Our starting design was an antibody Fv that sat against the helices and neighbouring loops of its target, a YcfA family protein. Every structure and outcome here is a model's prediction, untested at the bench.

The target sequence: MPKLPVLTPRDVIRILEKRGFVLDRAKGSHHIYLHPDTKRRTVVPVHRRDLPQGTLLSILKQAGIDREELEELL

The starting design: VH: QVQLVQSGAEVKKPGASVKVSCKAFGYTSTKNDTHWVRQAPGQGLEWVGWIFPKFGTTNYAQKFQGRVTMTRDTSISTAYMELSRLRSDDTAVYYCAREGGPYRSSYYFDYWGQGTMVTVSS VL: DIQMTQSPSSVSASVGDRVTIACRASQSVYNYVNWYQQRPGKAPQLLIYATSNLQSGVPSRFSGSGSGTDFTLTINSLQPEDFATYYCQQKSYSPFTFGGGTKLEIK

In silico complex, binder last:
């Protein structure tokens, strides 16, 4: 299984934005991103420096971003 | 060497539209966002939006939503900004800027176009 | 939207002086603040990225510091070519707003 890069919350937010997600709402340090067309939602913890690999994988899965697409968004 | 070259100055009447081009030289990556920033005479910088050329994804400042359209033609390395229903307070120099820097770093505007003056007058 | 409040709006100083420009964000932008220099009639140019990192080719008399909401740009030993307007920008959250600018005038 290819290893995911070490990303900050800002890196992930940028990836989501390039993929068409917009900020839906903020709940403290948790920002909810919504894709207007697909209605997918994902939650980004914005107070952390580097995202744990499991958290990053969960964010990407909820967003529907696979590893190939991630490479194009970096 | 990276360079961004913009289309020439434009004079428009209120209600018209303007389309400014920004051609990139010295790189062919489709992964660098193009941002648009404007500056009214004697005023500060105002962010308009960005386009991600690979997917054509855009993000606009709310102030411009519904009046701005950003597009690109990756075959000629050119980004476009079209602003419609122009009014006199849209008079400004419009800059394109490349977002540089690798992930995990600050995303900053490392190269700027020379600016395109758009004058809206009756 | 995040407001970037820049002060002073203008400053007049002599060659050799130390000048400090402040920028305050309306909410935390972590360390994602960039500083640009704009000379009259020219496009802005990047000076500092991520609060304190000098862009290649920028003289060492420029420095940046801060975190969270409060940021500063410092010019040590002001030179005649530093006559320009300086802008901070936050790049944490769209829209990527700029400060109002600080015009530096040389006495």
């Amino acid at each position: 299984m290819p290893k995911l890069p070490v990303l900050t919350p800002r890196d992930v937010i940028r990836i989501l934005e390039k993929r068409g997600f917009v900020l839906d709402r903020a709940k403290g340090s948790h920002h909810i991103y919504l894709h207007p067309d697909t209605k997918r939602r994902t939650v980004v913890p914005v107070h952390r420096r580097d995202l744990p690999q499991g958290t990053l994988l969960s964010i990407l899965k909820q967003a529907g971003i696979d590893r190939e697409e991630l490479e194009e968004l970096l | 060497q990276v360079q961004l070259v913009q289309s020439g100055a434009e004079v428009k009447k209120p209600g018209a539209s303007v389309k400014v081009s920004c051609k990139a030289f010295g790189y062919t990556s489709t992964k660098n966002d193009t941002h648009w920033v404007r500056q009214a005479p004697g005023q500060g910088l105002e962010w308009v939006g960005w386009i991600f050329p690979k997917f054509g994804t855009t993000n606009y400042a709310q102030k411009f939503q519904g009046r701005v359209t950003m597009t690109r033609d990756t075959s000629i390395s050119t980004a476009y900004m079209e602003l419609s229903r122009l009014r006199s307070d849209d008079t400004a120099v419009y800059y394109c800027a490349r977002e540089g820097g690798p992930y995990r770093s600050s995303y900053y505007f490392d190269y700027w176009g020379q600016g395109t003056m758009v004058t809206v007058s009756s | 939207d995040i407001q970037m409040t820049q002060s002073p709006s203008s400053v007049s100083a002599s060659v050799g002086d130390r000048v400090t420009i402040a920028c305050r964000a309306s909410q935390s932008v972590y360390n994602y603040v960039n500083w640009y220099q704009q000379r009259p009639g020219k496009a802005p140019q990047l000076l500092i990225y991520a609060t304190s990192n000098l862009q290649s080719g920028v003289p060492s008399r420029f420095s940046g510091s801060g975190s969270g909401t409060d940021f500063t740009l410092t010019i040590n030993s002001l030179q005649p070519e530093d006559f320009a307007t300086y802008y901070c920008q936050q790049k944490s959250y769209s829209p990527f707003t700029f400060g109002g600018g600080t015009k530096l005038e040389i006495k």

I'll mark binder residues HC for the heavy chain and LC for the light chain; unmarked residues belong to the target. Numbering is sequential along each chain.

In CDR-H2, HC W50 lay against E17, HC F52 against K18 and L73, and HC F55 against L73. HC D33 and HC E99 both formed salt bridges with R14. CDR-H3 reached across P5, V6, L7, D11 and D50, while LC Y32 rested on R10.

Relative to this start, the first design, HC D33→Q/HC F55→E/HC S105→W, was predicted to bind far worse. The original residues had supplied a salt bridge to R14, packing on L73 and a backbone hydrogen bond to R10. The variant could not be placed reliably, so the lost charge pair, an acid beside leucine and the added bulk all remained suspects.

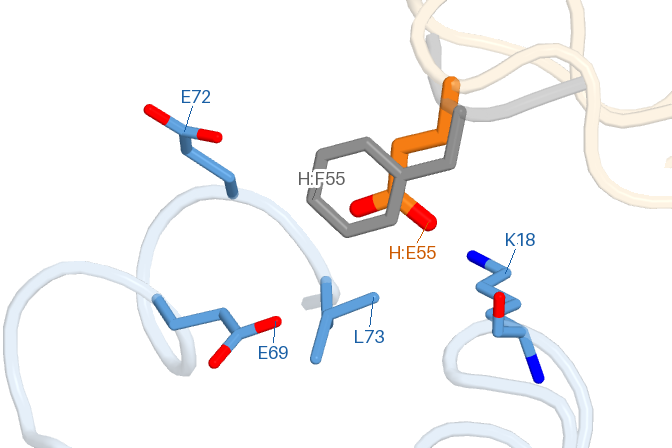
HC F55→E overlaid on the earlier pose near K18, E69, E72 and L73, with the old side chain gray, the new one orange and target residues blue. In every panel, a dashed line is a polar contact in that particular model; only those that persist from model to model count as bonds in the text.

The HC R104→I/LC K91→E/LC S92→Y change hurt predicted binding badly. HC R104 had paired with D50 and hydrogen-bonded to the backbone of V6, neither of which an isoleucine side chain can do. An acid at LC 91 might have suited nearby R10 and R14, but no dependable pose emerged, and the three effects could not be separated.

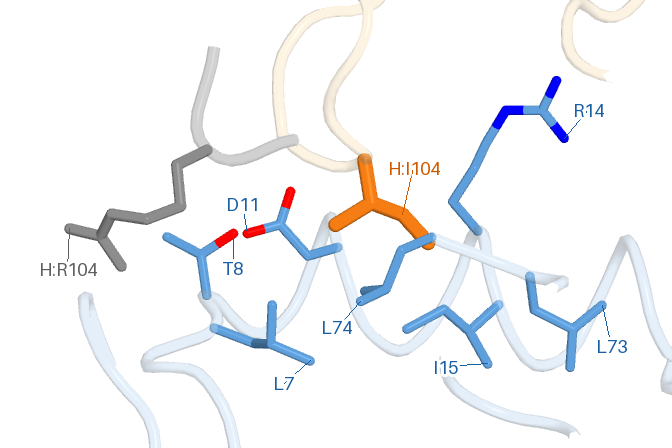
HC R104→I overlaid on the earlier pose, with L7, D11, R14 and L74.

The computed affinity of LC Y32→N came out far behind the start. The tyrosine had lain against R10, and the variant's position was uncertain. A small amide probably could not replace the broad face that a ring offers to arginine.

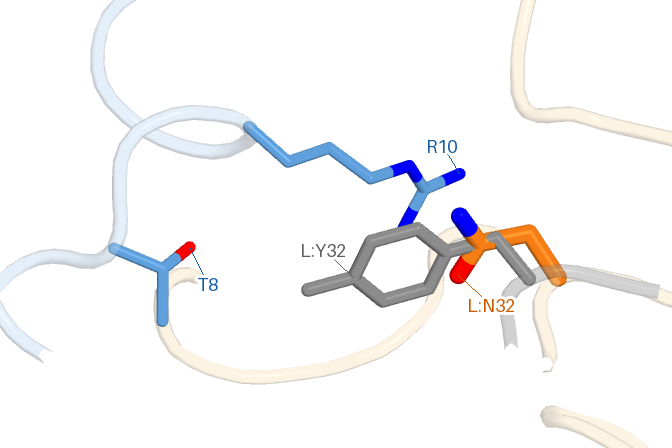
LC Y32→N beside T8 and R10.

The HC F52→L variant lost a great deal of predicted affinity. Phenylalanine had touched both K18 and L73. The leucine design had no trustworthy pose, but since leucine is also hydrophobic, the result suggested that the ring's size and flat shape mattered.

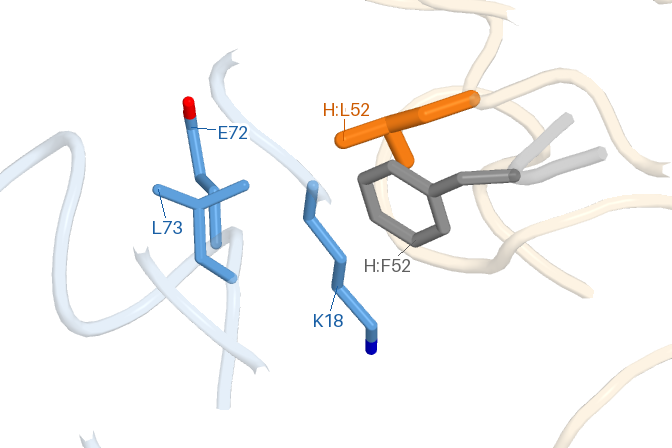
HC F52→L among K18, E72 and L73.

Next came HC Y103→F/HC R104→V, and the modelled hold on the target was much looser. HC Y103 had covered P5, L7 and L74, while its neighbour engaged V6, D11 and D50. Trading arginine for valine was chemically more drastic than dropping a hydroxyl, but with two substitutions and no settled structure, neither could take the blame alone.

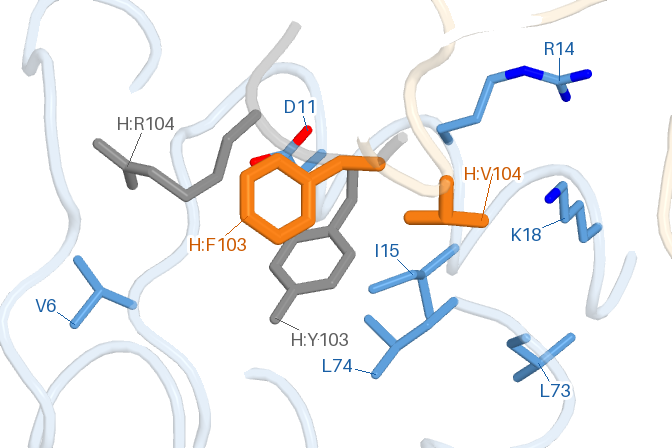
HC Y103→F/HC R104→V overlaid on the earlier pose, with V6, D11, R14 and L74.

Relative to the start, still the best design so far, HC Y107→W was expected to bind worse. Tryptophan kept the packing on R10 and R14 and touched D11, but lost tyrosine's hydrogen bond to that acid. HC R104 also lost its packing on V6 and its backbone hydrogen bond to D11, so the larger ring may have displaced the loop.

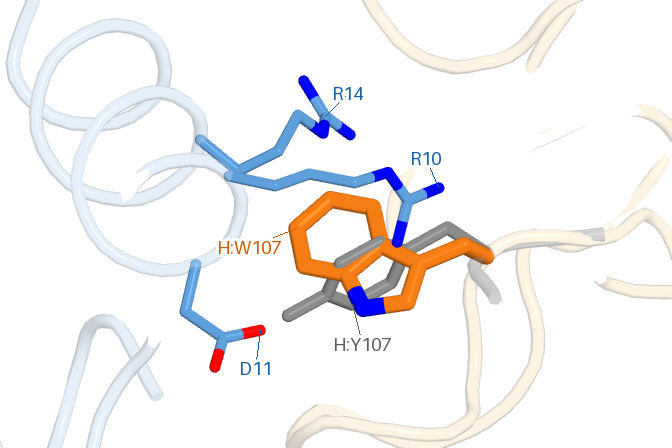
HC Y107→W with R10, D11 and R14.

The HC R104→G/HC Y107→R/LC Y30→S change helped predicted binding, and all three substitutions were carried forward. The local contacts hardly explained it. Glycine kept only the backbone hydrogen bond to D11, the new arginine sat near the like charge of K18, and LC 30 went from grazing V46 to grazing R10. Elsewhere, however, HC D33 gained a salt bridge to K18, HC W50 met K18, LC F96 met R14, and LC K91 no longer crowded the positive R10. The interface may have settled more comfortably as a whole, though no single substitution could be credited.

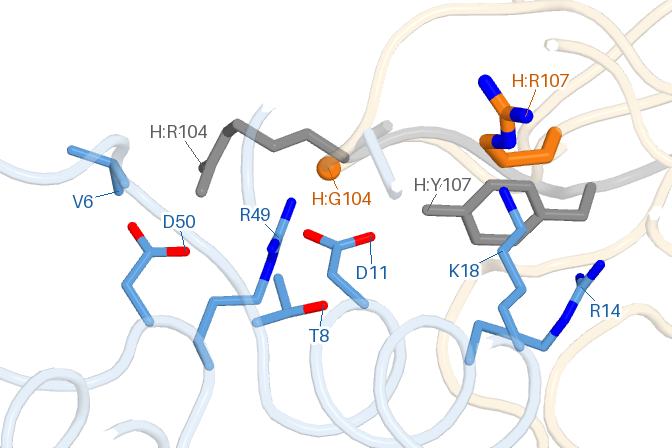
HC R104→G/HC Y107→R with V6, D11, R14, K18 and D50.

Set against this new best design, the modelled affinity of LC S92→T came out behind. By now the serine was hydrogen-bonded to R10, whereas threonine merely leaned on it. The extra methyl group perhaps turned the hydroxyl away from its partner.

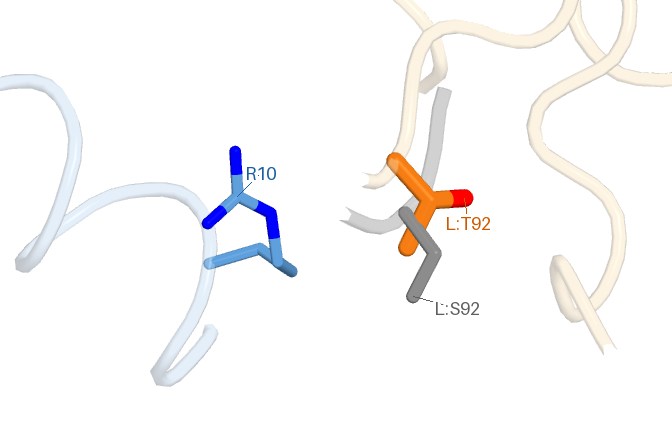
LC S92→T next to R10.

The HC E99→D variant lost predicted affinity heavily. Glutamate had formed a salt bridge with R14, and the aspartate design could not be positioned with confidence. The charge was unchanged and the side chain just one carbon shorter, which pointed to reach as the likely problem.

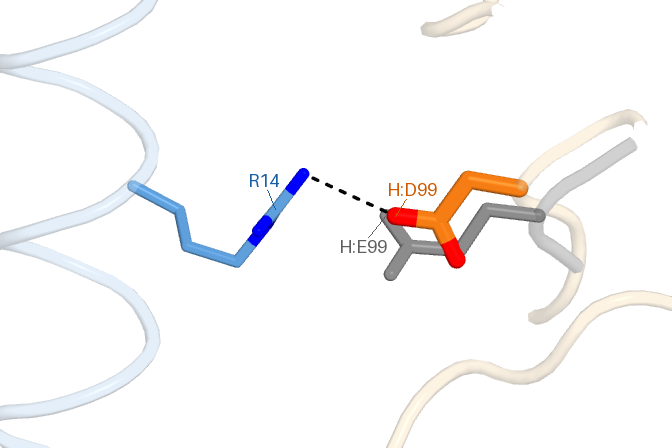
HC E99→D next to R14.

With LC Y32→H, the computed hold on the target was looser. Histidine still lay against R10 and even added a hydrogen bond to it, so the contacts gave no obvious reason. Taken with the earlier asparagine, it suggested that a large aromatic face served this arginine better than a smaller polar group.

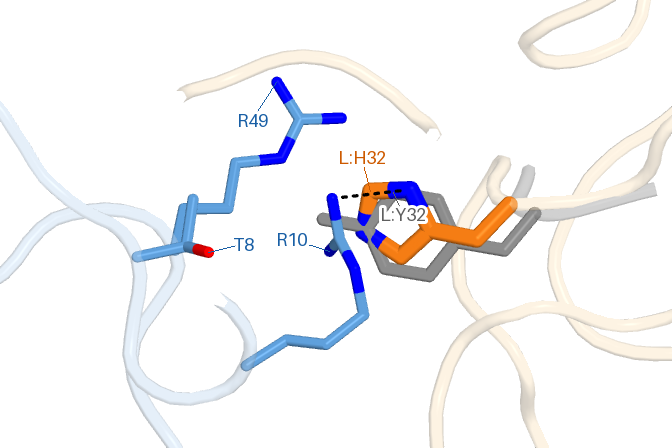
LC Y32→H with T8, R10 and R49.

Relative to the best design so far, HC W50→H was predicted to bind worse. Tryptophan had spanned E17 and K18, while histidine made no lasting contact, presumably because it was too small. LC F96 also came off R14. HC R107 picked up contacts with R14 and the backbone of L74, but that brought two positive charges together.

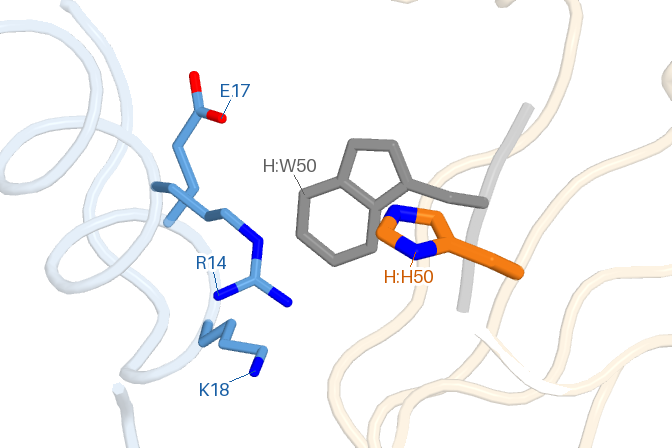
HC W50→H with R14, E17 and K18.

The HC G104→M change helped modelled binding and gave the best design so far. Where glycine had offered just a backbone hydrogen bond to D11, methionine nestled against L7, D11 and L74. Its flexible, nonpolar side chain probably gained by covering two leucines that glycine could not reach.

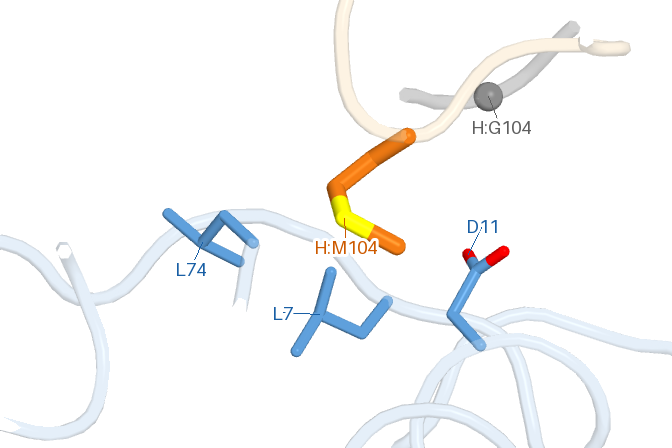
HC G104→M with L7, D11 and L74, the previous binder overlaid on the new pose.

The predicted affinity of HC M104→R, set against that methionine design, came out ahead, and the arginine was kept. This restored the starting residue, which exchanged the leucine contacts for packing on V6, a backbone hydrogen bond to D11 and a salt bridge to D50. On either side, HC Y103 gained contact with P5 and L7, and the backbone of HC S105 bonded to R10, although LC F96 left R14. Arginine's length and charge seemed to anchor the loop. In this background it beat methionine, which beat glycine, so the earlier triple substitution had probably advanced despite its glycine.

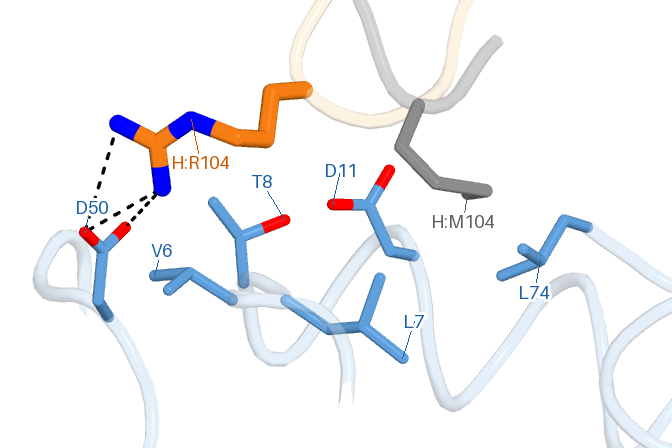
HC M104→R with V6, L7, D11, D50 and L74.

The HC S106→N variant lost computed affinity. Serine's backbone had hydrogen-bonded to R10, whereas asparagine only brushed R10 and D11. HC S105 lost its own bond to R10, and HC R107 drew away from R14. A small side chain may have helped this stretch of backbone face the target.

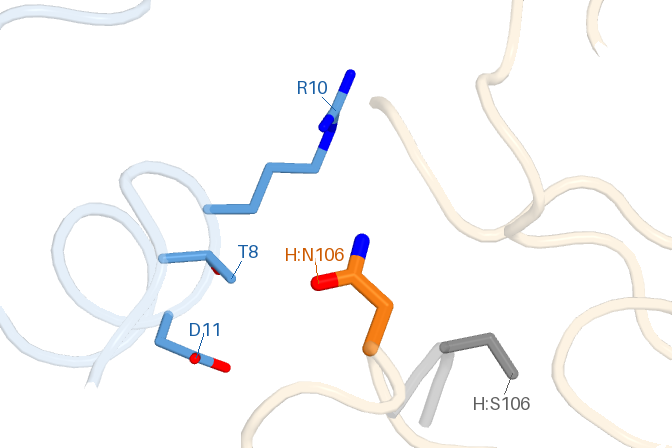
HC S106→N with T8, R10 and D11.

Then came HC D33→F/LC S30→D; the predicted hold was tighter, and both substitutions were carried forward. Phenylalanine gave up the salt bridges to R14 and K18 and packed against those residues instead, as the long carbon stems of arginine and lysine allow. At LC 30, where serine had made no stable contact, aspartate paired with R10. LC S92 gained a hydrogen bond to R10, HC F55 reached K18 and HC T57 reached G20. In exchange, HC W50 lost its packing on K18, HC F55 on E69 and HC R104 on V6. Either substitution, or both, could have driven the gain.

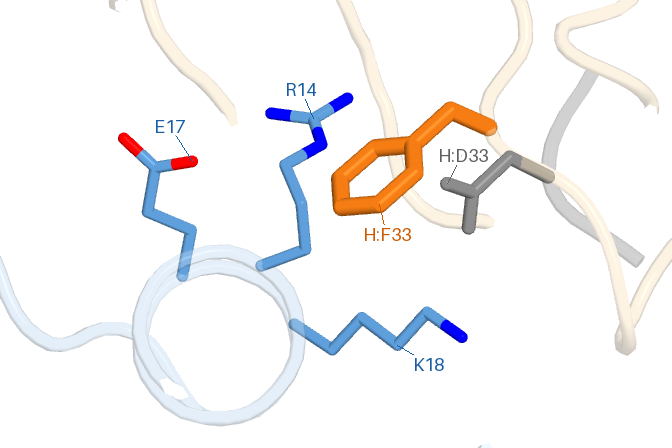
HC D33→F with R14, E17 and K18.

Relative to that design, HC F55→E/HC R104→G/LC D30→F was expected to bind far worse. It removed a ring lying across K18, R19 and L73, together with the salt bridges to D50 and R10. No reliable pose remained to show which loss mattered most. Glycine at HC 104 had been tolerated in other company, and glutamate at HC 55 had appeared only in combinations.

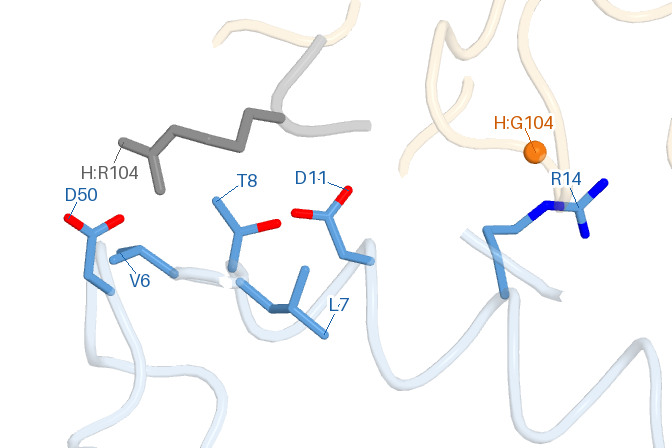
HC R104→G overlaid on the earlier pose, with V6, L7, D11 and D50.

The HC R107→D change hurt predicted binding against the best design so far. It removed a positive charge near K18 and made a salt bridge with R10, both chemically attractive. The backbones of HC S106 and LC K91 also bonded to R10, though the lysine's charge now lay close to it. Meanwhile HC F52 lost L73, HC F55 lost K18 and HC Y103 lost P5. The new charge pair apparently did not repay the aromatic packing lost elsewhere.

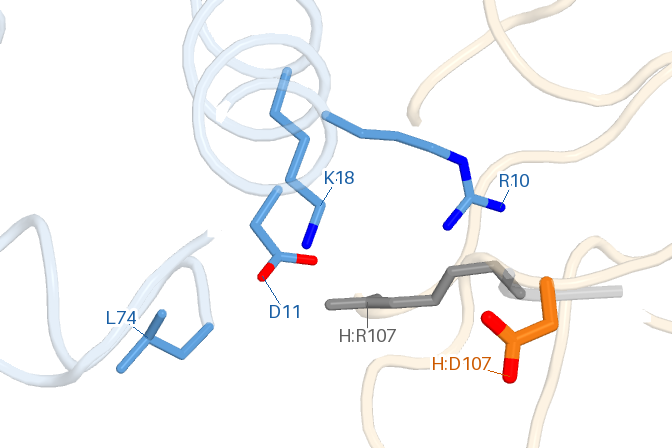
HC R107→D with R10, D11, K18 and L74.

The best design overall was therefore the one that differed from the start by HC D33→F/HC Y107→R/LC Y30→D. It was predicted to bind far better than the start, and its interface was modelled with confidence.

Its sequence: VH: QVQLVQSGAEVKKPGASVKVSCKAFGYTSTKNFTHWVRQAPGQGLEWVGWIFPKFGTTNYAQKFQGRVTMTRDTSISTAYMELSRLRSDDTAVYYCAREGGPYRSSRYFDYWGQGTMVTVSS VL: DIQMTQSPSSVSASVGDRVTIACRASQSVDNYVNWYQQRPGKAPQLLIYATSNLQSGVPSRFSGSGSGTDFTLTINSLQPEDFATYYCQQKSYSPFTFGGGTKLEIK

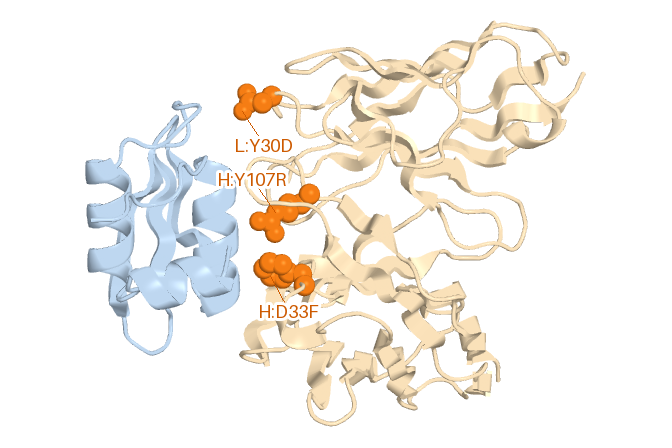
The whole final complex, with the target pale blue, the binder pale orange and the side chains that differ from the start as orange spheres.

So what did this target want from a binder? The predictions favored broad aromatic side chains against its helices: tyrosine at LC 32 on R10, tryptophan at HC 50 on E17, and phenylalanine at HC 52 on K18 and L73. They favored charges with enough reach, namely glutamate at HC 99 for R14 and arginine at HC 104 for D50, and small serines at LC 92 and HC 106 near R10. Phenylalanine at HC 33, aspartate at LC 30 and arginine at HC 107 belonged to the preferred set, though each arrived with other substitutions. HC F55 and HC Y103 covered the hydrophobic surface at L73, P5, L7 and L74, but were never changed alone.

The predictions argued against shrinking the rings at LC 32, HC 50 and HC 52, shortening the glutamate, enlarging those serines, or placing tryptophan or aspartate at HC 107. They also warned against accepting a new hydrogen bond or salt bridge without checking what happened to the packing around it.